Client: A glutamate on one helix of my target faces the CDR2 loop of my nanobody. The target is an ABM domain-containing protein from Cyanophyceae.

Target sequence: MVIELLKCKVDPDLREQYLQLDAEVWTKALAECPGFLGKEVWLNPQETSEVILVIRWATKEQWKAIPDEFLNRIEQLFLQQMGRTYKIVESAEYQVYGDRLFP

Starting nanobody: QVQLVESGGGLVQAGGSLRLSCAASGSLSGVYEMGWYRQAPGKQRELVAAILRYGAIEYADSVKGRFTLSRDNAKNTVYLQMNSLKPEDTAVYYCNVYRYGEYWGQGTQVTVSS

Structure prediction before any mutation:
């Protein structure tokens, strides 16, 4: 299992709108992709502009096999609704340590 | 070493054209988002154009139809073609890059004379 972690900076006044649209546009679309296992959102009580997206993928191969055209289309839909009120300021990949991930 | 190399600014008459470029090199190769912001004297820095992680592009309303942003992914370079320039476009133009943090160029002056 591989974790995609995205740290986002969002306009605090639009954070609820960002979270709703993230679920309806991004999460809904990714849930149709092979290898998607789930997504959770972490909020920082001390920093309201911070949103962390934690996306779980069964394999890196399935995650990286998503067509660029599909991702571009979803990004365009989201950008059209949110404008530049948000930014992805960090992206990281983690491998989950556990028996089911390694023989 | 992180490095942004900006070029293409200068003085031009109204109605003219300029092409800005910004290349990211060093530890910034393979960047997520690239774009241009500008700041005129006495004003806040504002978005001009940005290309996002998966290729979506946003333009400020004031430049739509006149400015075109393009990206060469192999070179981590973004180009801003500025056509039909107006005196209101006079500003310092800053390259902006996102990869494991936010990075700014030192800026290039664009001056549009009437």
């Amino acid at each position: 299992m591989v974790i995609e972690l995205l740290k986002c900076k969002v306009d605090p006044d639009l954070r609820e709108q960002y979270l709703q649209l993230d679920a309806e546009v991004w999460t809904k679309a990714l849930a149709e992709c092979p290898g998607f296992l789930g997504k959770e959102v972490w909020l920082n009580p001390q920093e309201t502009s911070e949103v962390i997206l934690v996306i779980r993928w069964a394999t890196k191969e399935q995650w990286k096999a998503i067509p660029d055209e599909f991702l571009n289309r979803i990004e365009q839909l989201f950008l059209q609704q949110m404008g530049r009120t948000y930014k992805i300021v960090e992206s990281a990949e983690y491998q989950v340590y556990g028996d089911r991930l390694f023989p | 070493q992180v490095q942004l190399v900006e070029s293409g600014g200068g003085l031009v008459q109204a109605g003219g054209s300029l092409r800005l470029s910004c290349a990211a090199s060093g530890s910034l190769s393979g960047v997520y988002e690239m774009g241009w912001y500008r700041q005129a004297p006495g004003k806040q820095r504002e978005l001009v154009a940005a290309i996002l992680r998966y290729g979506a592009i946003e333009y400020a309303d004031s430049v739509k139809g006149r400015f075109t942003l393009s990206r060469d992914n192999a070179k981590n370079t973004v180009y801003l073609q500025m056509n039909s320039l107006k005196p209101e476009d006079t500003a310092v133009y800053y390259c902006n890059v996102y990869r494991y943090g936010e990075y700014w160029g030192q800026g290039t002056q664009v001056t549009v004379s009437s």

Consultant: That is target E75, with W26, L71 and L79 nearby on the helices. Binder CDR1 and CDR3 meet a target strand running from K87 to S91. Nanobody numbering here is sequential, and every substitution is in the binder. The complexes are computer models, so structures and outcomes alike are predicted rather than measured.

Client: In CDR2, L52 rests against target E75 and L79, while R53 forms a salt bridge with E4 and a backbone hydrogen bond to E75. How does L52D with R53L look for binding?

Consultant: Poor; predicted binding deteriorates sharply, and the starting design remains the baseline. The variant has no reliable placement. An aspartate near E75 probably brings repulsion, and leucine cannot pair with E4, but either could be responsible.

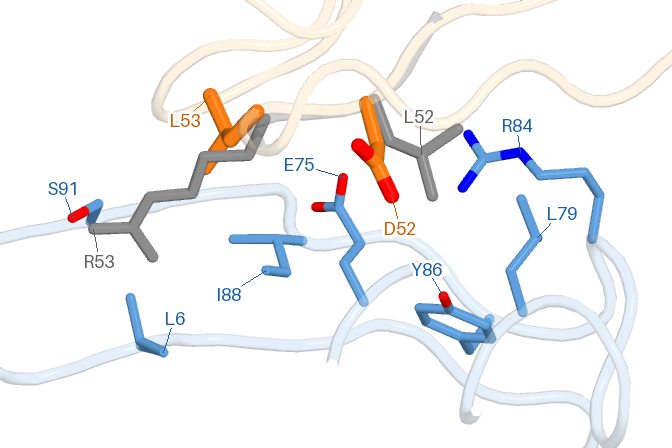
L52D and R53L overlaid on the baseline pose near target E75, L79 and I88, with old side chains gray, new ones orange and target residues blue. The close-ups each come from a single predicted structure, whose polar contacts are dashed; the text follows the consensus of the predictions, so the two can differ.

Client: Y32 in CDR1 lies against target S91. Does Y32F, together with L52N at the E75 and L79 contact, improve binding, or is it a liability?

Consultant: The pair is a predicted liability. F32 spreads along target I88 to S91, and N52 hydrogen-bonds to E75. However, position 52 leaves L79, and binder R53, Y54 and G55 lose their backbone bonds to E75. That loosening of CDR2 may outweigh the gains.

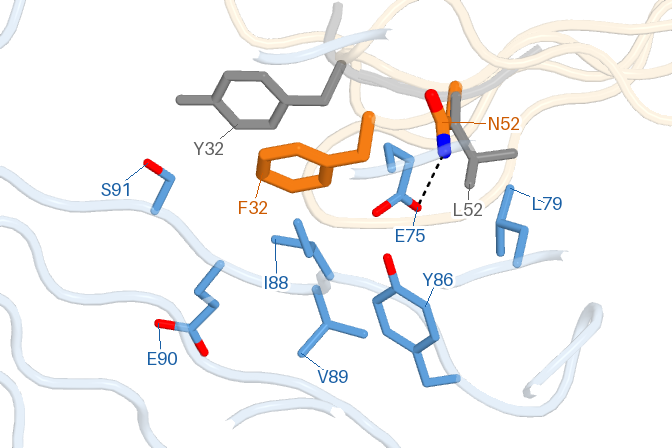
Y32F and L52N with target E75, L79 and I88 to S91.

Client: Binder Y54 nestles against target W26, L71 and E75, with backbone bonds to N72 and E75. G101 in CDR3 grazes V89. Does the Y54K, G101Y variant hold on more tightly?

Consultant: Seemingly not; its modelled grip loosens drastically, leaving no dependable arrangement. Lysine might look suited to E75, but it probably cannot replace a broad ring against tryptophan and leucine. The added bulk at 101 may contribute too.

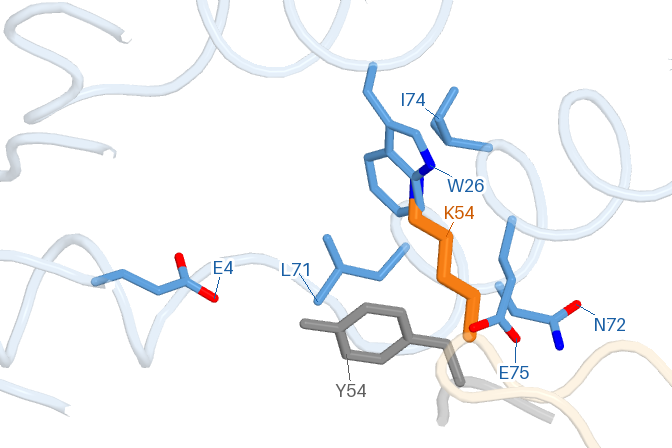
Y54K overlaid on the baseline pose near target W26, L71, N72 and E75.

Client: Would Y32L alone, replacing the tyrosine beside target S91, strengthen how the binder grips the target?

Consultant: Yes, it strengthens predicted binding and becomes the baseline. L32 meets target I88, V89 and E90, although binder R53 loses its backbone bond to E75. A smaller, nonpolar side chain may settle more easily against this partly hydrophobic strand.

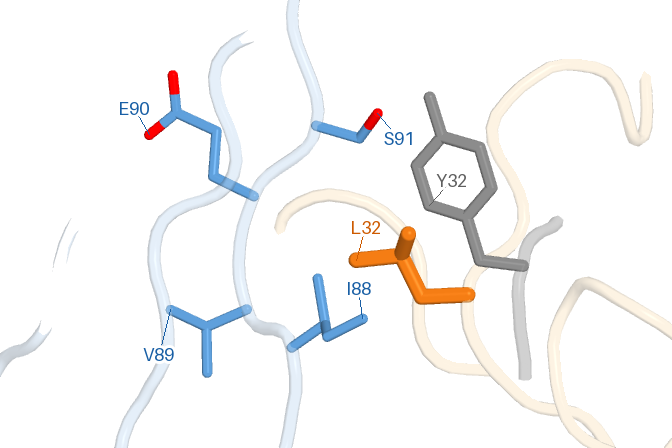
Y32L with target I88, V89, E90 and S91.

Client: Y54R replaces the ring beside target W26 and L71, and Y100F changes a CDR3 residue with no lasting contact. Explain whether this variant gains or loses affinity compared with the baseline.

Consultant: It is expected to lose a great deal of affinity, and its position on the target is uncertain. Y100F removes only a hydroxyl, so I suspect the charge introduced at a largely hydrophobic patch.

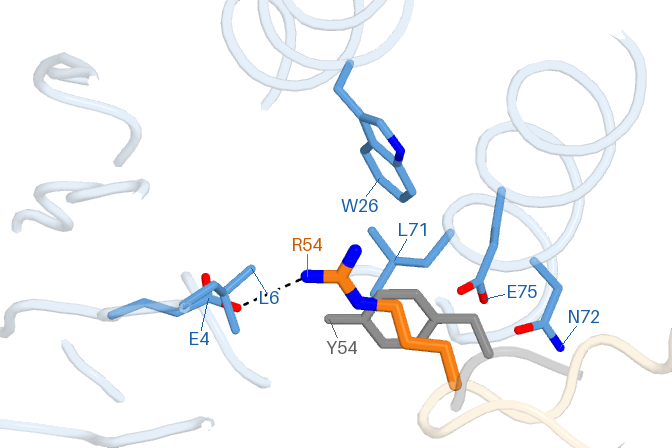
Y54R with target E4, W26, L71 and E75.

Client: How does Y54R look when paired with Y98R, which replaces a CDR3 tyrosine lying on target K87 and V89?

Consultant: Poor; computed binding falls steeply, with no trustworthy pose. R98 could be repelled by K87. Still, every variant lacking Y54 fares badly, which suggests the ring matters, though its loss is never tested alone.

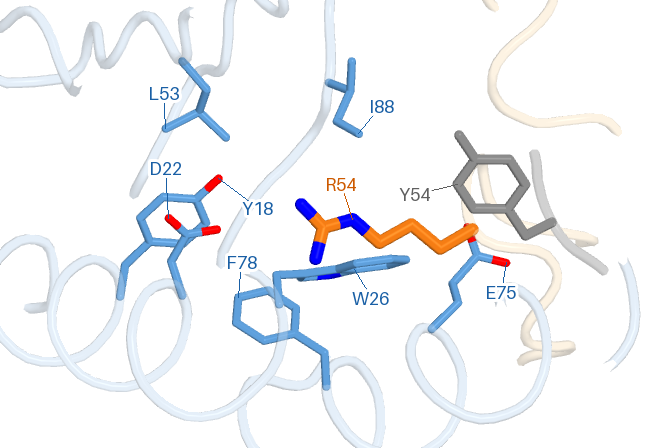
Y54R overlaid on the baseline pose near target W26, E75 and F78.

Client: In CDR2, A50 has no persistent contact, while the G55 backbone bonds to target N72 and E75. Does A50E with G55Q improve binding, or is it a liability?

Consultant: It's a severe liability in the predictions, which offer no convincing complex. Glycine allows backbone angles that other residues resist, so glutamine may distort the loop. Glutamate may also fit badly in the small space an alanine occupies.

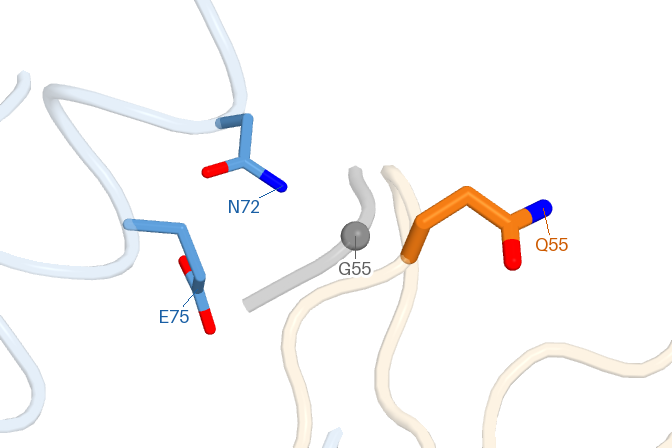
G55Q with target N72 and E75.

Client: E58 in CDR2 touches target L79 and forms a salt bridge with R84. R99 in CDR3 has no regular partner. Does the E58Y, R99L variant hold on more tightly?

Consultant: Seemingly yes, by a large predicted margin, and both substitutions join the baseline. Y58 lies against L79 and R84, while L99 makes no consistent contact. A ring can cover both a leucine and an arginine's flat face, perhaps repaying the lost salt bridge. That points toward Y58, but L99 could help indirectly.

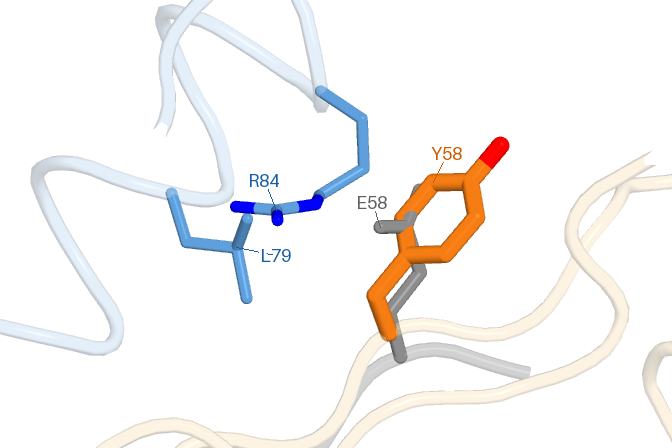
E58Y with target L79 and R84.

Client: Binder Y98 sits on target K87 and V89, and G101 now has no stable contact. Would Y98V with G101R strengthen the grip?

Consultant: Yes, modelled binding strengthens, and both carry forward. V98 keeps the V89 contact, and R101 only brushes V89 and E90. Binder E33 and N96 now reach target K87, and R53 regains its bond to E75, while L32 withdraws from I88 to E90. Removing the ring may open access to K87, though the credit belongs to the pair.

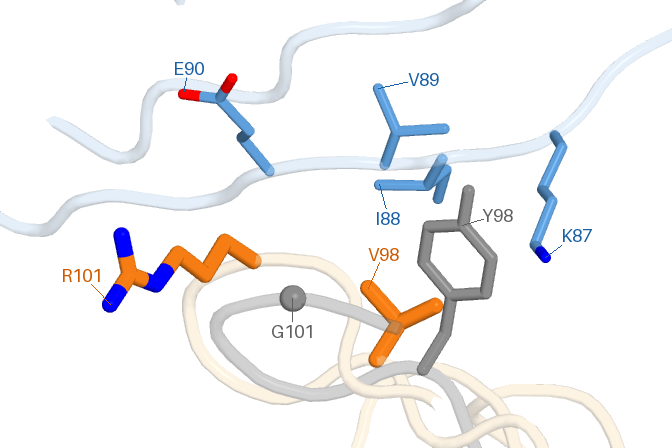
Y98V and G101R with target K87, I88, V89 and E90.

Client: In CDR2, A56 touches target E75 and Q76 and bonds to E75 through its backbone, while I57 skims L79. Explain whether A56S with I57T gains or loses affinity.

Consultant: Neither; predicted affinity is conserved, so the baseline stands. S56 adds hydrogen bonds to N72 and E75 but leaves Q76, and T57 remains marginal. The new bonds may merely replace bonds to water.

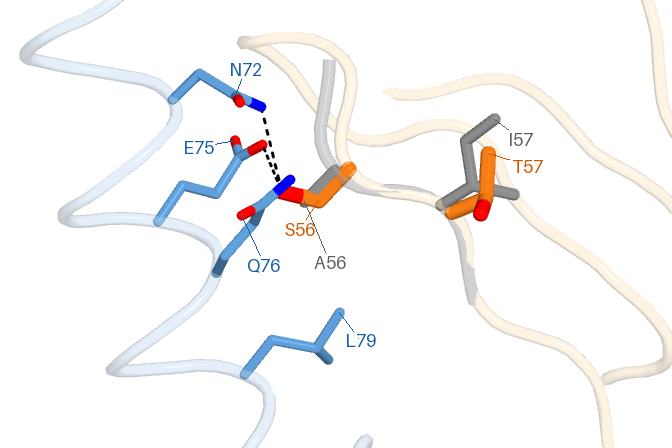
A56S and I57T with target N72, E75, Q76 and L79.

Client: Binder V98 touches target V89, and Y100 now has a backbone-to-backbone bond with S91. How does V98A with Y100N look for binding?

Consultant: Unremarkable, with predicted binding about unchanged, and neither is kept. A98 still reaches V89. N100 only grazes E90 and S91, but binder L99 makes a backbone bond to S91, and L32 contacts I88 and E90. These shifts may compensate.

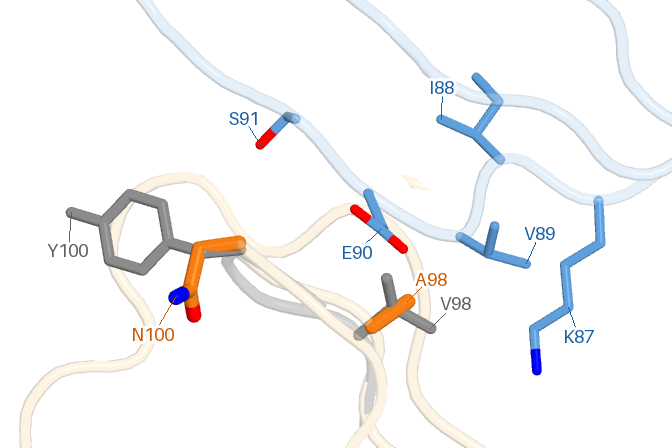
V98A and Y100N with target K87 to S91.

Client: Does Y100S alone, at that backbone link to target S91, improve binding, or is it a liability?

Consultant: Neither; it's computed to be neutral. S100 keeps the bond, and binder L32 picks up target I88. A backbone bond needs no ring, which probably explains the tolerance.

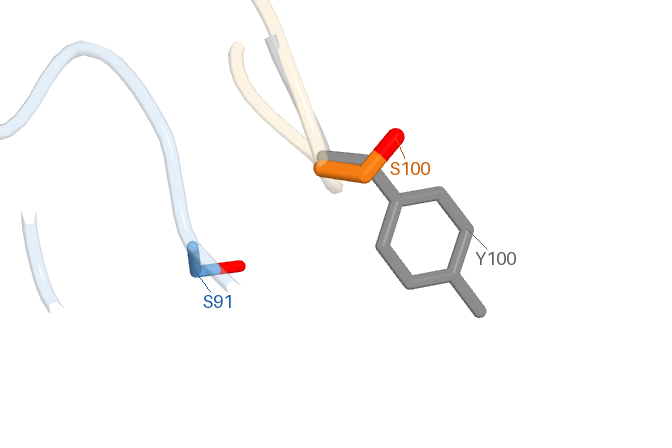
Y100S with target S91.

Client: A56K replaces the alanine against target E75 and Q76, and V98Y restores the tyrosine beside V89. Does this variant hold on more tightly?

Consultant: Seemingly not; its expected grip is far looser, with no credible docking. Earlier baselines accommodate Y98, so I suspect lysine crowds the helix where alanine and serine fit. Undoing Y98V may add to the cost.

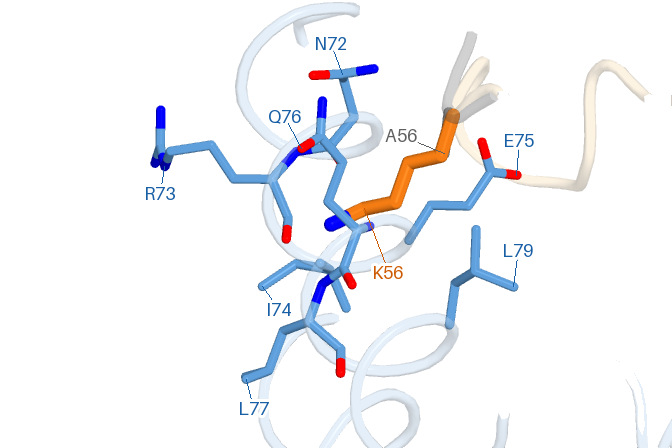
A56K overlaid on the baseline pose near target N72, E75, Q76 and L79.

Client: Binder R101 makes only glancing contact with target V89 and E90. Would R101K strengthen the grip?

Consultant: No, predicted binding stays roughly where it is. K101 makes the same light contacts and keeps the positive charge, so the two seem interchangeable at this edge.

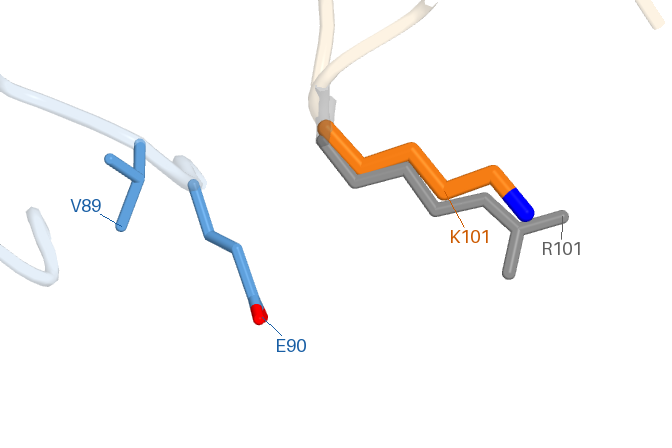
R101K with target V89 and E90.

Client: Binder L32 now rests on target S91, and the G55 backbone bonds to E75. Explain whether L32V with G55E gains or loses affinity.

Consultant: It loses affinity in the model. V32 moves to I88, while E55 loses the E75 bond and scarcely reaches N72. Binder R53 trades its salt bridge with E4 for one with E75, and L52 leaves E75 and meets R84. A new negative charge near E75 plausibly displaces the loop, though valine may share the blame.

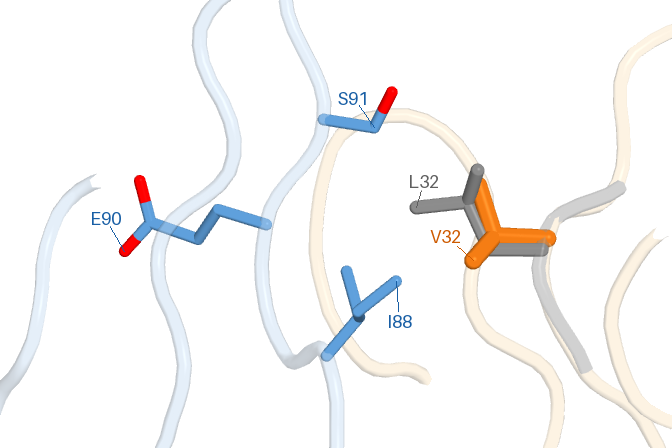
L32V with target I88, E90 and S91.

Client: How does L32M, replacing the leucine beside target S91, look for binding?

Consultant: Unremarkable; predicted binding is much the same, so leucine stays. M32 touches both I88 and S91. Another flexible, nonpolar side chain apparently serves equally well.

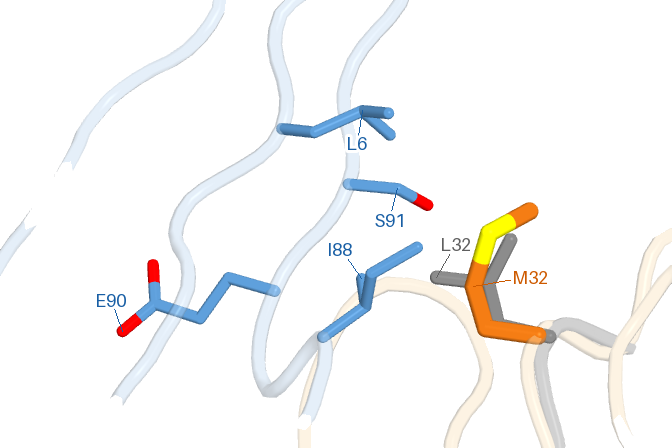
L32M with target L6, I88, E90 and S91.

Client: Which design comes out best?

Consultant: The one combining Y32L, E58Y, Y98V, R99L and G101R. Its interface is confidently modelled, and its predicted binding is far better than the starting design's.

Final sequence: QVQLVESGGGLVQAGGSLRLSCAASGSLSGVLEMGWYRQAPGKQRELVAAILRYGAIYYADSVKGRFTLSRDNAKNTVYLQMNSLKPEDTAVYYCNVVLYREYWGQGTQVTVSS

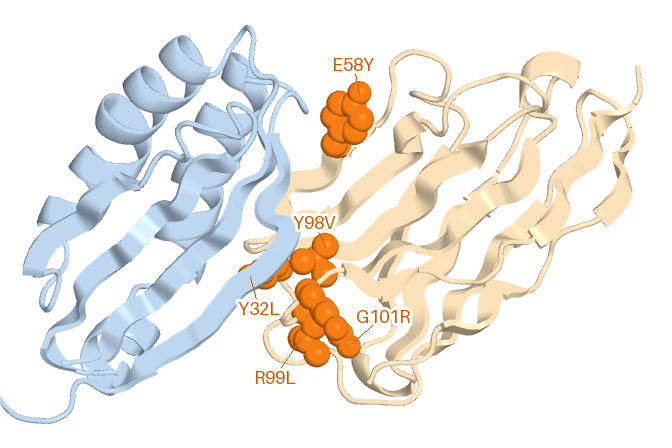
The whole final complex, with the target pale blue, the binder pale orange and side chains that differ from the start as orange spheres.

Client: What does this target want from a binder?

Consultant: On the helices, the predictions favor a CDR2 whose backbone, from R53 to A56, bonds to target E75. They favor a ring at binder 54 against W26 and L71, glycine at 55 and a small residue at 56. L52 and Y58 cover target L79, R53 pairs with E4, and E33, L47 and Y58 surround R84.

Along the strand, they favor leucine or methionine at binder 32 and a small nonpolar residue at 98. Target K87 takes polar partners in binder Y37, N96 and E102, while the CDR3 backbone bonds to V89 and S91. Position 100 tolerates a much smaller side chain, and 101 accepts arginine or lysine.

They disfavor variants with a polar residue at 52, a positive charge replacing Y54, a side chain added at 55 or lysine at 56. Each of those comes paired with another substitution, so the blame is inferred. Even so, a positive charge near E75 appears to be no substitute for a loop that fits.